Designing a minibinder against a Rhodomicrobium LprI-like protein

The starting design is a 64-residue helical minibinder that the modelling cannot place reliably on its target. That target is a lysozyme inhibitor LprI-like N-terminal domain-containing protein from Rhodomicrobium, possibly just one domain of it.

Target sequence: MRIFFAFFICMAASSHARAEEVRQPLDACLDKAMSTAATVDCIGRDFERNDAELNRIYKTLLEKNSSEDDAQEIRGRLIESQRAWLKFRDTNCNWRGSVMLGGTGEKVIVSGCVNQMTIDRVKELKAD

Starting binder sequence: MTEDEVMQLKIKRKALIILIESLEKQVEENKDVDPEKVARLEAKLAKFRRDLAEVEALLKAAAQ

Modelled complex:
């Protein structure tokens, strides 16, 4: 079996003096967007990043307790919490989009809501 | 106000601008054709224009 070394030159983004500008790509994207589709695409790219981080922290939490006596119960509660949260996120954001039901811009509200709830869930799970 | 709260307001502003522009087109398309629909559309516009003004005021305050 051959070993591939993929040397990615990771430019440390943290070397920028404005680390709190992590969301600046979304802000700049939204400023340039001239249509509903372009706006939703901006939000969708930010969501992909946040969803990947959510999945990463969730898997970390699933592994954190795997060796404890109560591991199955703790893991089961986390799984049920995450499933319920995903359902709530999607139904809640669909409901919030209903202020624009059937109109242009509903997808912007829904996608923005989904993205922000995902950001908030990442923060919640990191704080444990 | 946090950076996340500012971003949510910027997204809401964009959505409101898009919605208001769409509703304005619908009013023009239905003017002289369906006055009851125009009245309902204008009531929605008034609400969303107020919402947009509130969002813009919050963003202005946050920029200071």
């Amino acid at each position: 079996m051959r070993i591939f070394f993929a040397f990615f030159i990771c430019m440390a983004a943290s070397s920028h003096a404005r680390a709190e500008e992590v969301r600046q790509p979304l802000d700049a994207c939204l400023d340039k967007a001239m249509s509903t589709a372009a706006t939703v695409d901006c939000i969708g790219r930010d969501f992909e990043r946040n969803d990947a981080e959510l999945n990463r922290i969730y898997k970390t939490l699933l592994e954190k307790n795997s060796s404890e006596d109560d591991a199955q119960e703790i893991r089961g509660r986390l799984i049920e919490s995450q499933r319920a949260w995903l359902k709530f996120r999607d139904t809640n954001c669909n409901w919030r989009g209903s202020v624009m039901l059937g109109g242009t811009g509903e997808k912007v509200i829904v996608s923005g809501c989904v993205n922000q709830m995902t950001i908030d869930r990442v923060k919640e799970l990191k704080a444990d | 106000m946090t950076e996340d709260e500012v971003m949510q307001l910027k997204i809401k502003r964009k959505a409101l601008i898009i919605l208001i522009e769409s509703l304005e087109k619908q009013v023009e398309e239905n003017k002289d054709v369906d006055p009851e629909k125009v009245a309902r559309l204008e009531a929605k516009l008034a609400k969303f224009r107020r919402d947009l003004a509130e969002v813009e005021a919050l963003l202005k305050a946050a920029a200071q």

Every structure and every effect on binding described here is computed rather than measured.

1. Would the L19Q variant outcompete the starting design for the target? Yes, it is predicted to win by a wide margin. The binder now has a defined position, with Gln19 in its first helix resting against target Met100 and Gly103 and hydrogen bonding to the backbone of Thr104 and Gly105. Leucine's side chain cannot form such bonds, so the amide probably anchors the helix. L19Q is carried forward.

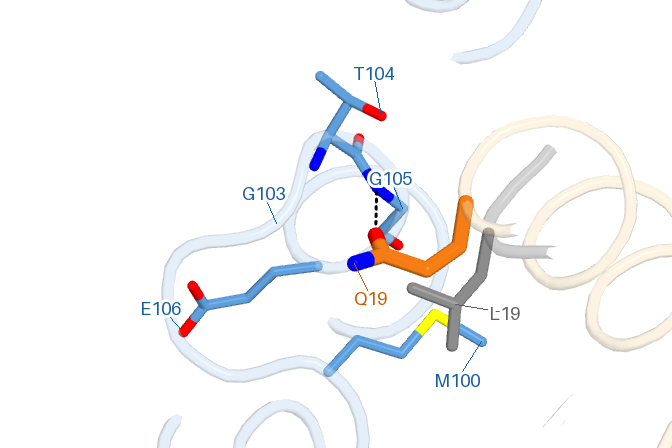
L19Q, with the old side chain in gray, the new one in orange, and target Met100 and Gly103 through Glu106 in blue. The close-ups each come from a single predicted structure, whose polar contacts are dashed; the text counts only contacts that most of the models share.

2. Would the S22Q variant be a stronger or a weaker candidate for binding? Neither; it is modelled as equivalent to the best design so far. Binder Ser22, a turn beyond Gln19, already touches target Thr104. Glutamine keeps that contact and adds a hydrogen bond to the Thr104 backbone, without evident benefit. Serine stays.

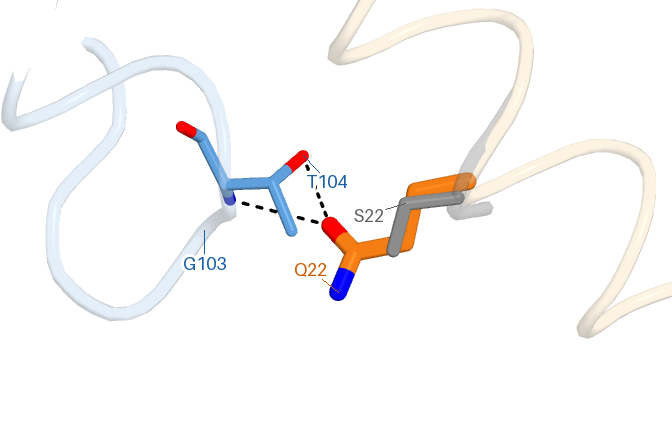
S22Q beside target Gly103 and Thr104.

3. Is the A46V variant a stronger binder? No, it is predicted to bind about as well. Neither alanine nor valine at this second-helix position makes lasting contact with the target, which likely explains the indifference. Alanine is retained.

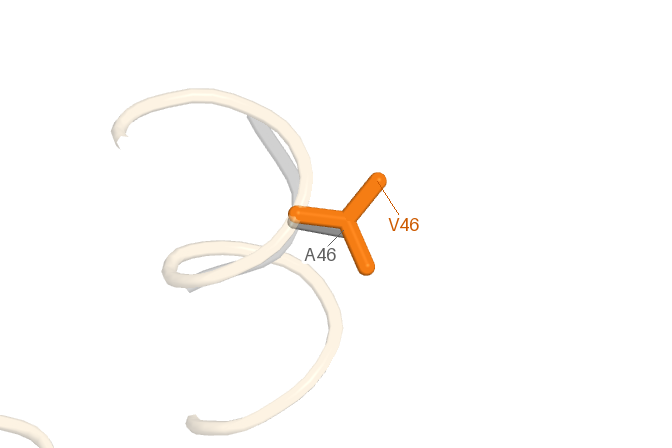
A46V, with no target residue near enough to draw.

4. Would the K10R variant outcompete the best design so far? No, it is expected to lose. Lys10, in the binder's first helix, lies against target Asp27 and forms a salt bridge with it. Arginine does the same and also pairs with target Asp31, so the contacts do not explain the decline. Lysine stays.

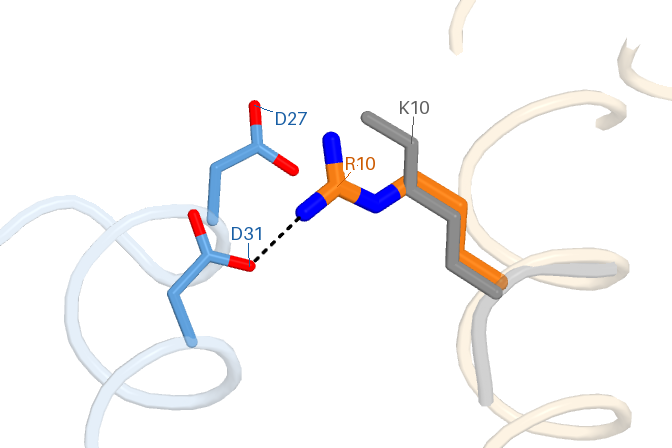
K10R facing target Asp27 and Asp31.

5. Would the I18L+K60E variant be a stronger or a weaker candidate? Stronger, the prediction suggests. In the binder's first helix, Ile18 touches target Thr36 and Thr104, whereas Leu18 settles against Ser35 in a target loop. Position 60, in the second helix, has no persistent target contact with either side chain. A better fit at 18 is conceivable, but the effects cannot be separated. Both substitutions are carried forward.

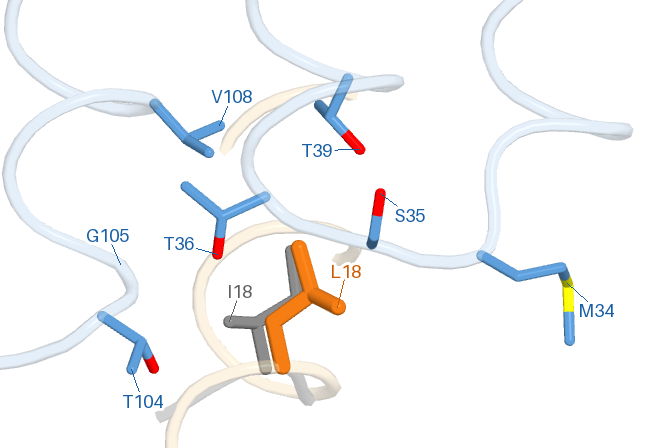
I18L among target residues including Ser35, Thr36 and Thr104.

6. Is the M7W+Q19F variant a stronger binder? No, it is predicted to be far weaker. Binder Met7, early in the first helix, rests on target Leu26 and Asp27, while Gln19 bonds to target Thr104 and Gly105. With the aromatic replacements, the binder has no dependable placement. Crowding at 7, loss of the amide at 19, or both could be responsible. Neither is kept.

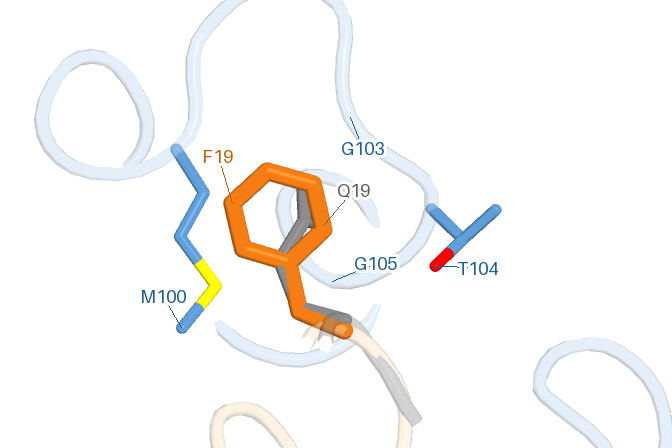
Q19F near target Met100, Gly103, Thr104 and Gly105.

7. Would the S22Q variant, now made alongside Leu18 and Glu60, outcompete the best design so far? Yes, it is predicted to. As in variant 2, glutamine preserves serine's contact with target Thr104 and adds a bond to its backbone. The different outcome may reflect the changed neighbor at binder position 18, one turn away, though the contacts at 22 do not show why. S22Q is carried forward.

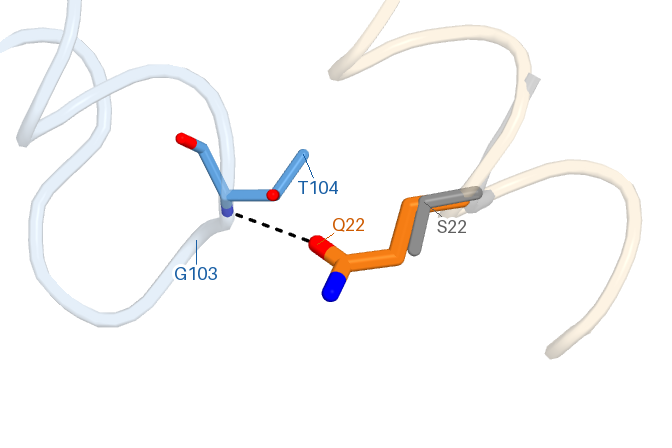
S22Q next to target Gly103 and Thr104.

8. Would the Q22M variant be a stronger or a weaker candidate? Neither; its computed binding seems equivalent. Methionine gives up the side-chain hydrogen bond but lies across target Gly103 and Thr104. Meanwhile, binder Ala15 gains contact with target Gly105, and the backbone of binder Leu18 bonds to Thr104. These gains may offset the loss. Glutamine stays.

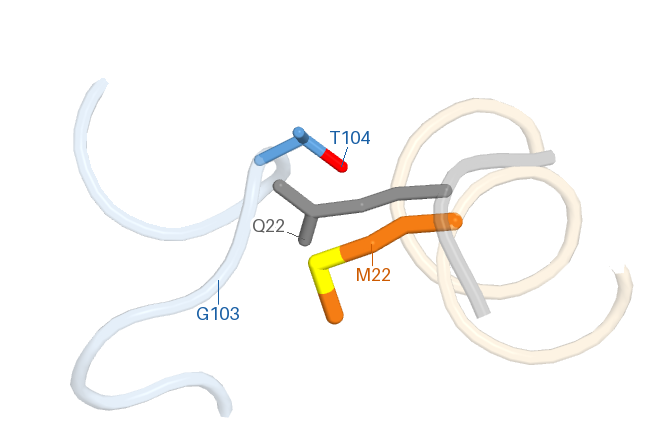
Q22M alongside target Gly103 and Thr104.

9. Is the Q19I variant a stronger binder? No, it is modelled as much weaker. Isoleucine still touches target Met100 and Gly103, but the bonds to the Thr104 and Gly105 backbone disappear, and binder Gln22 no longer nestles against Thr104. Nonpolar contact apparently cannot replace the amide's hydrogen bonding. Gln19 is retained.

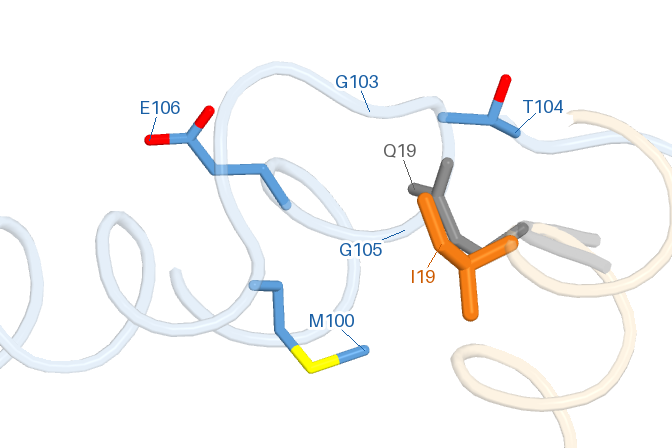
Q19I with target Met100 and Gly103 through Glu106.

10. Would the F48K variant outcompete the best design so far? No, it is expected to lose heavily. Phe48 reaches from the binder's second helix to target Met100. Lysine trades that contact for a hydrogen bond to the backbone of target Val99. An aromatic ring is probably a much better cover for the nonpolar methionine than a charged side chain. Phe48 stays.

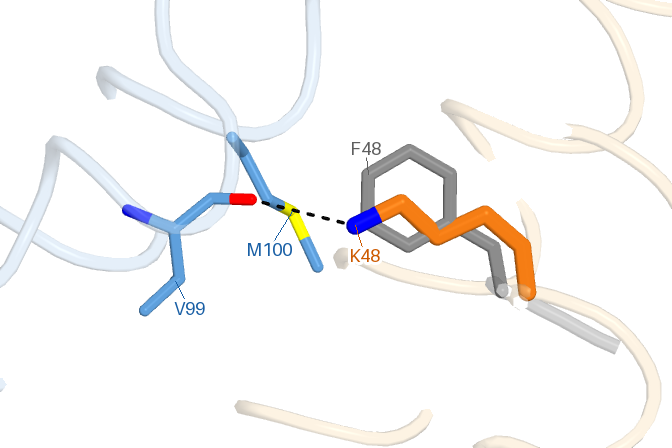
F48K near target Val99 and Met100.

11. Would the E3D variant be a stronger or a weaker candidate? Neither; the predictions are about level. Glu3, near the start of the binder's first helix, forms a salt bridge with target Arg23, while the shorter aspartate makes no consistent contact. That bridge seems dispensable, perhaps because binder Asp4 also pairs with Arg23. E3D is not adopted.

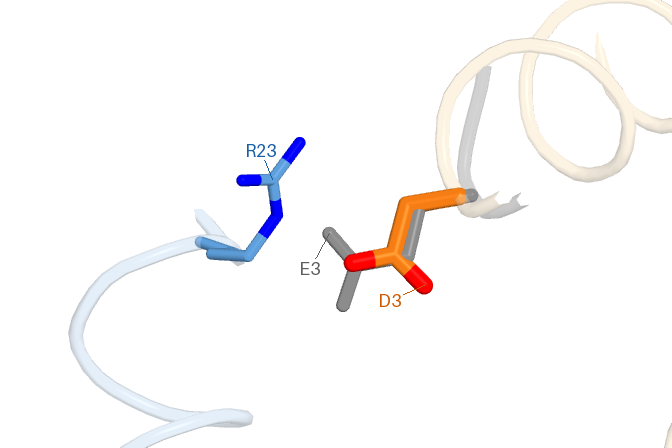
E3D opposite target Arg23.

12. Is the L16M+L18I variant a stronger binder? No, its predicted binding is far weaker. At binder position 16, in the first helix, both leucine and methionine touch target Met100. Restoring isoleucine at 18 keeps contact with target Thr36 but loses Ser35, and binder Gln22 gains a hydrogen bond to target Thr104. Side-chain shape may matter at either substituted position, so neither takes the blame alone. Both leucines stay.

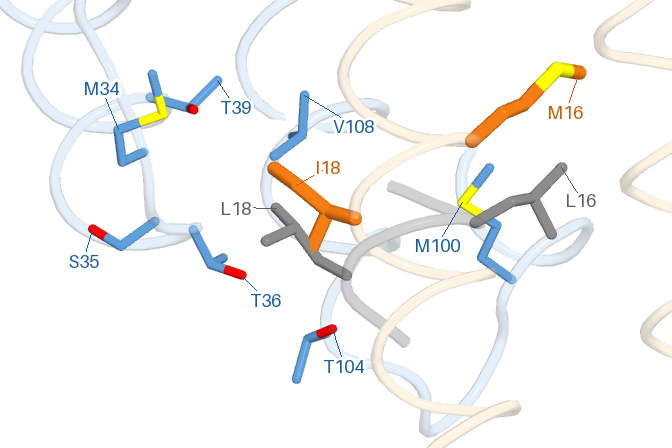
L16M+L18I among target residues including Ser35, Thr36 and Met100.

13. Would the K14E variant outcompete the best design so far? No, it is predicted to fall far behind. Lys14, midway along the binder's first helix, bonds to the backbone of target Leu30 and Ala33 and leans on Thr39. Glutamate only grazes Leu30 and Thr39, and binder Lys10 now sits near the similarly charged target Arg23. The site likely needs a donor for backbone carbonyls, which a carboxylate cannot supply. Lys14 stays.

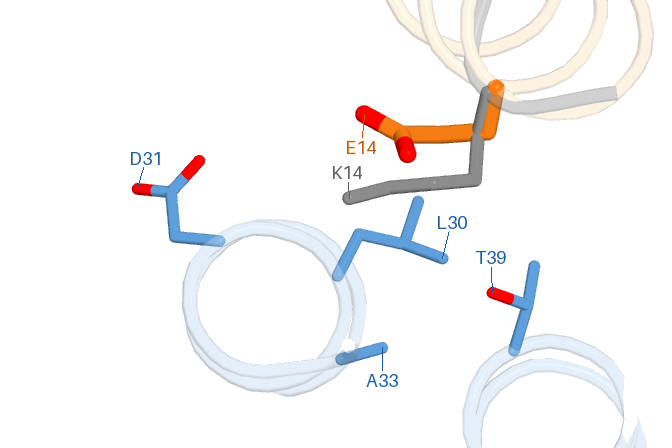
K14E with target Leu30, Asp31, Ala33 and Thr39.

14. Would the K10L variant be a stronger or a weaker candidate? Weaker, according to the prediction. Leucine loses the salt bridge to target Asp27 and hardly reaches that residue. Positive charge probably helps here, although arginine's result in variant 4 suggests that charge alone is not enough. Lys10 is retained.

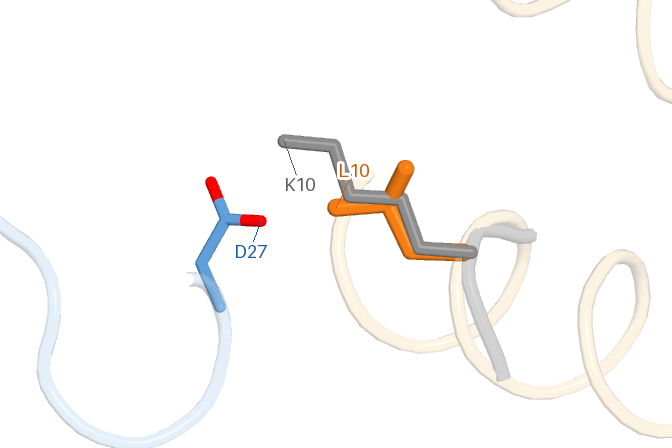
K10L facing target Asp27.

15. Is the A15E variant a stronger binder? No, it is computed to be far weaker. Ala15, in the binder's first helix, tucks against target Met100, Val108 and Ile109. With glutamate, the modelling finds no trustworthy arrangement of the complex. This nonpolar patch presumably cannot accommodate the extra bulk, the charge, or both. Alanine stays.

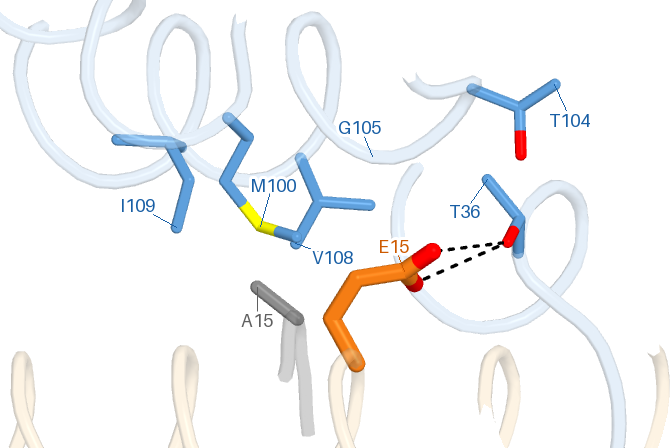
A15E among target residues including Met100, Val108 and Ile109.

16. Would the Q22R variant outcompete the best design so far? No, it is expected to lose. Arginine still touches target Thr104 but makes no bond to its backbone. Methionine gives up that bond without penalty, so arginine's charge, size or lack of compensating contacts may be the problem. Gln22 is retained.

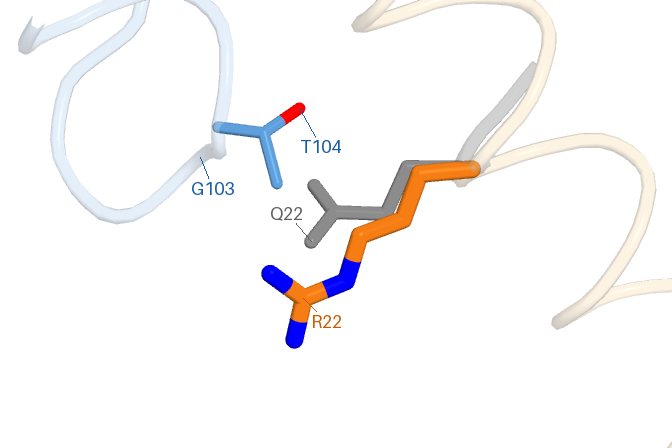
Q22R beside target Gly103 and Thr104.

17. Would the D4N+Q22A variant be a stronger or a weaker candidate? Much weaker, as modelled. Asp4, in the binder's first helix, forms salt bridges with target Arg23 and Lys123 and a hydrogen bond to Gln116, despite lying near the negative Asp120. Neutral asparagine merely rests against Gln116. Alanine at 22 loses the backbone bond to target Thr104 and scarcely reaches it. Either loss could contribute, and neither substitution is kept.

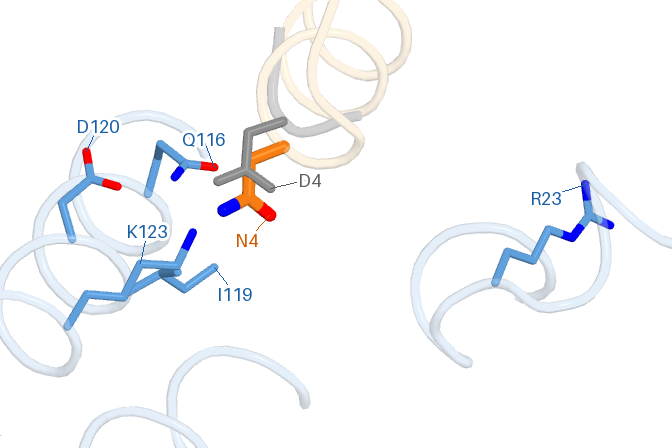
D4N with target Arg23, Gln116, Ile119, Asp120 and Lys123.

18. Is the Q19L variant a stronger binder? No, it is predicted to be far weaker. The original leucine touches target Met100 and Gly103 but, like isoleucine, lacks the bonds to the Thr104 and Gly105 backbone. Binder Leu18 also loses contact with target Thr36, although binder Gln22 gains a bond to Thr104. The other accepted substitutions apparently cannot make up for the missing amide. Gln19 stays.

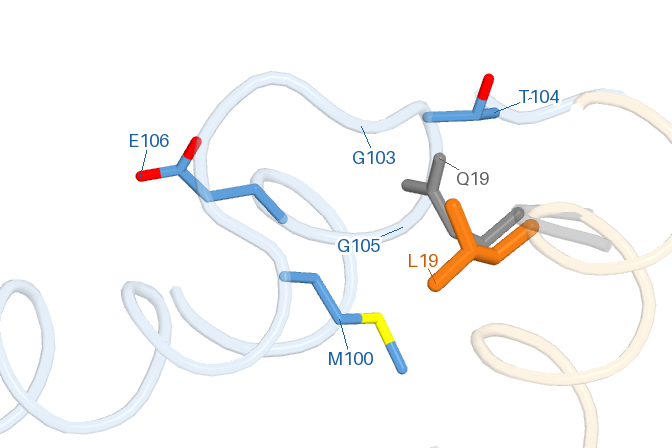
Q19L near target Met100 and Gly103 through Glu106.

The best design overall is variant 7, which carries I18L+L19Q+S22Q+K60E. It is predicted to bind far better than the starting design, with a confidently modelled interface.

Final binder sequence: MTEDEVMQLKIKRKALILQIEQLEKQVEENKDVDPEKVARLEAKLAKFRRDLAEVEALLEAAAQ

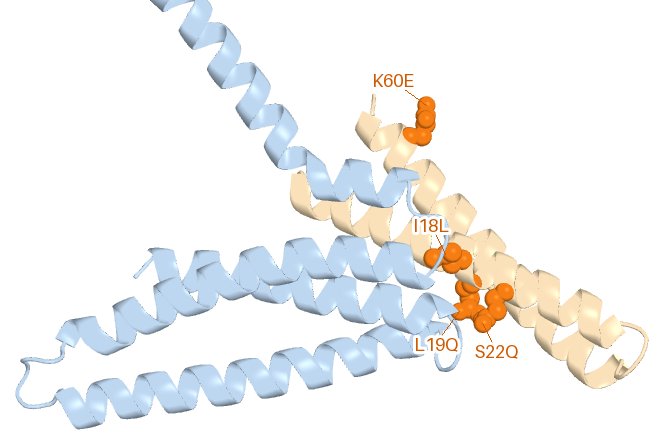
The final complex, with the target in pale blue, the binder in pale orange, and side chains that differ from the start as orange spheres.

For this target, the predictions favor a binder whose first helix offers hydrogen bonds to the target's backbone. Gln19, facing target Thr104 and Gly105, and Lys14, facing target Leu30 and Ala33, are the clearest cases. Around target Met100 they favor nonpolar cover, with a small alanine at binder position 15 and an aromatic Phe48 from the second helix. Lysine is preferred at position 10, opposite target Asp27, and a fairly long, uncharged glutamine or methionine at 22.

Binder Asp4, Met7, Leu16 and Leu18 also look worth keeping, though they change only in paired substitutions. Binder Gln8 and Ile11 contact the target but are untested, while positions 3 and 46 tolerate the conservative changes tried.

The predictions argue against nonpolar side chains at 19, glutamate at 14 or 15, lysine at 48, leucine at 10, and arginine at 10 or 22. They also caution against judging by added contacts alone, since an extra salt bridge can accompany weaker predicted binding, and the same substitution can be neutral in one design and helpful in another.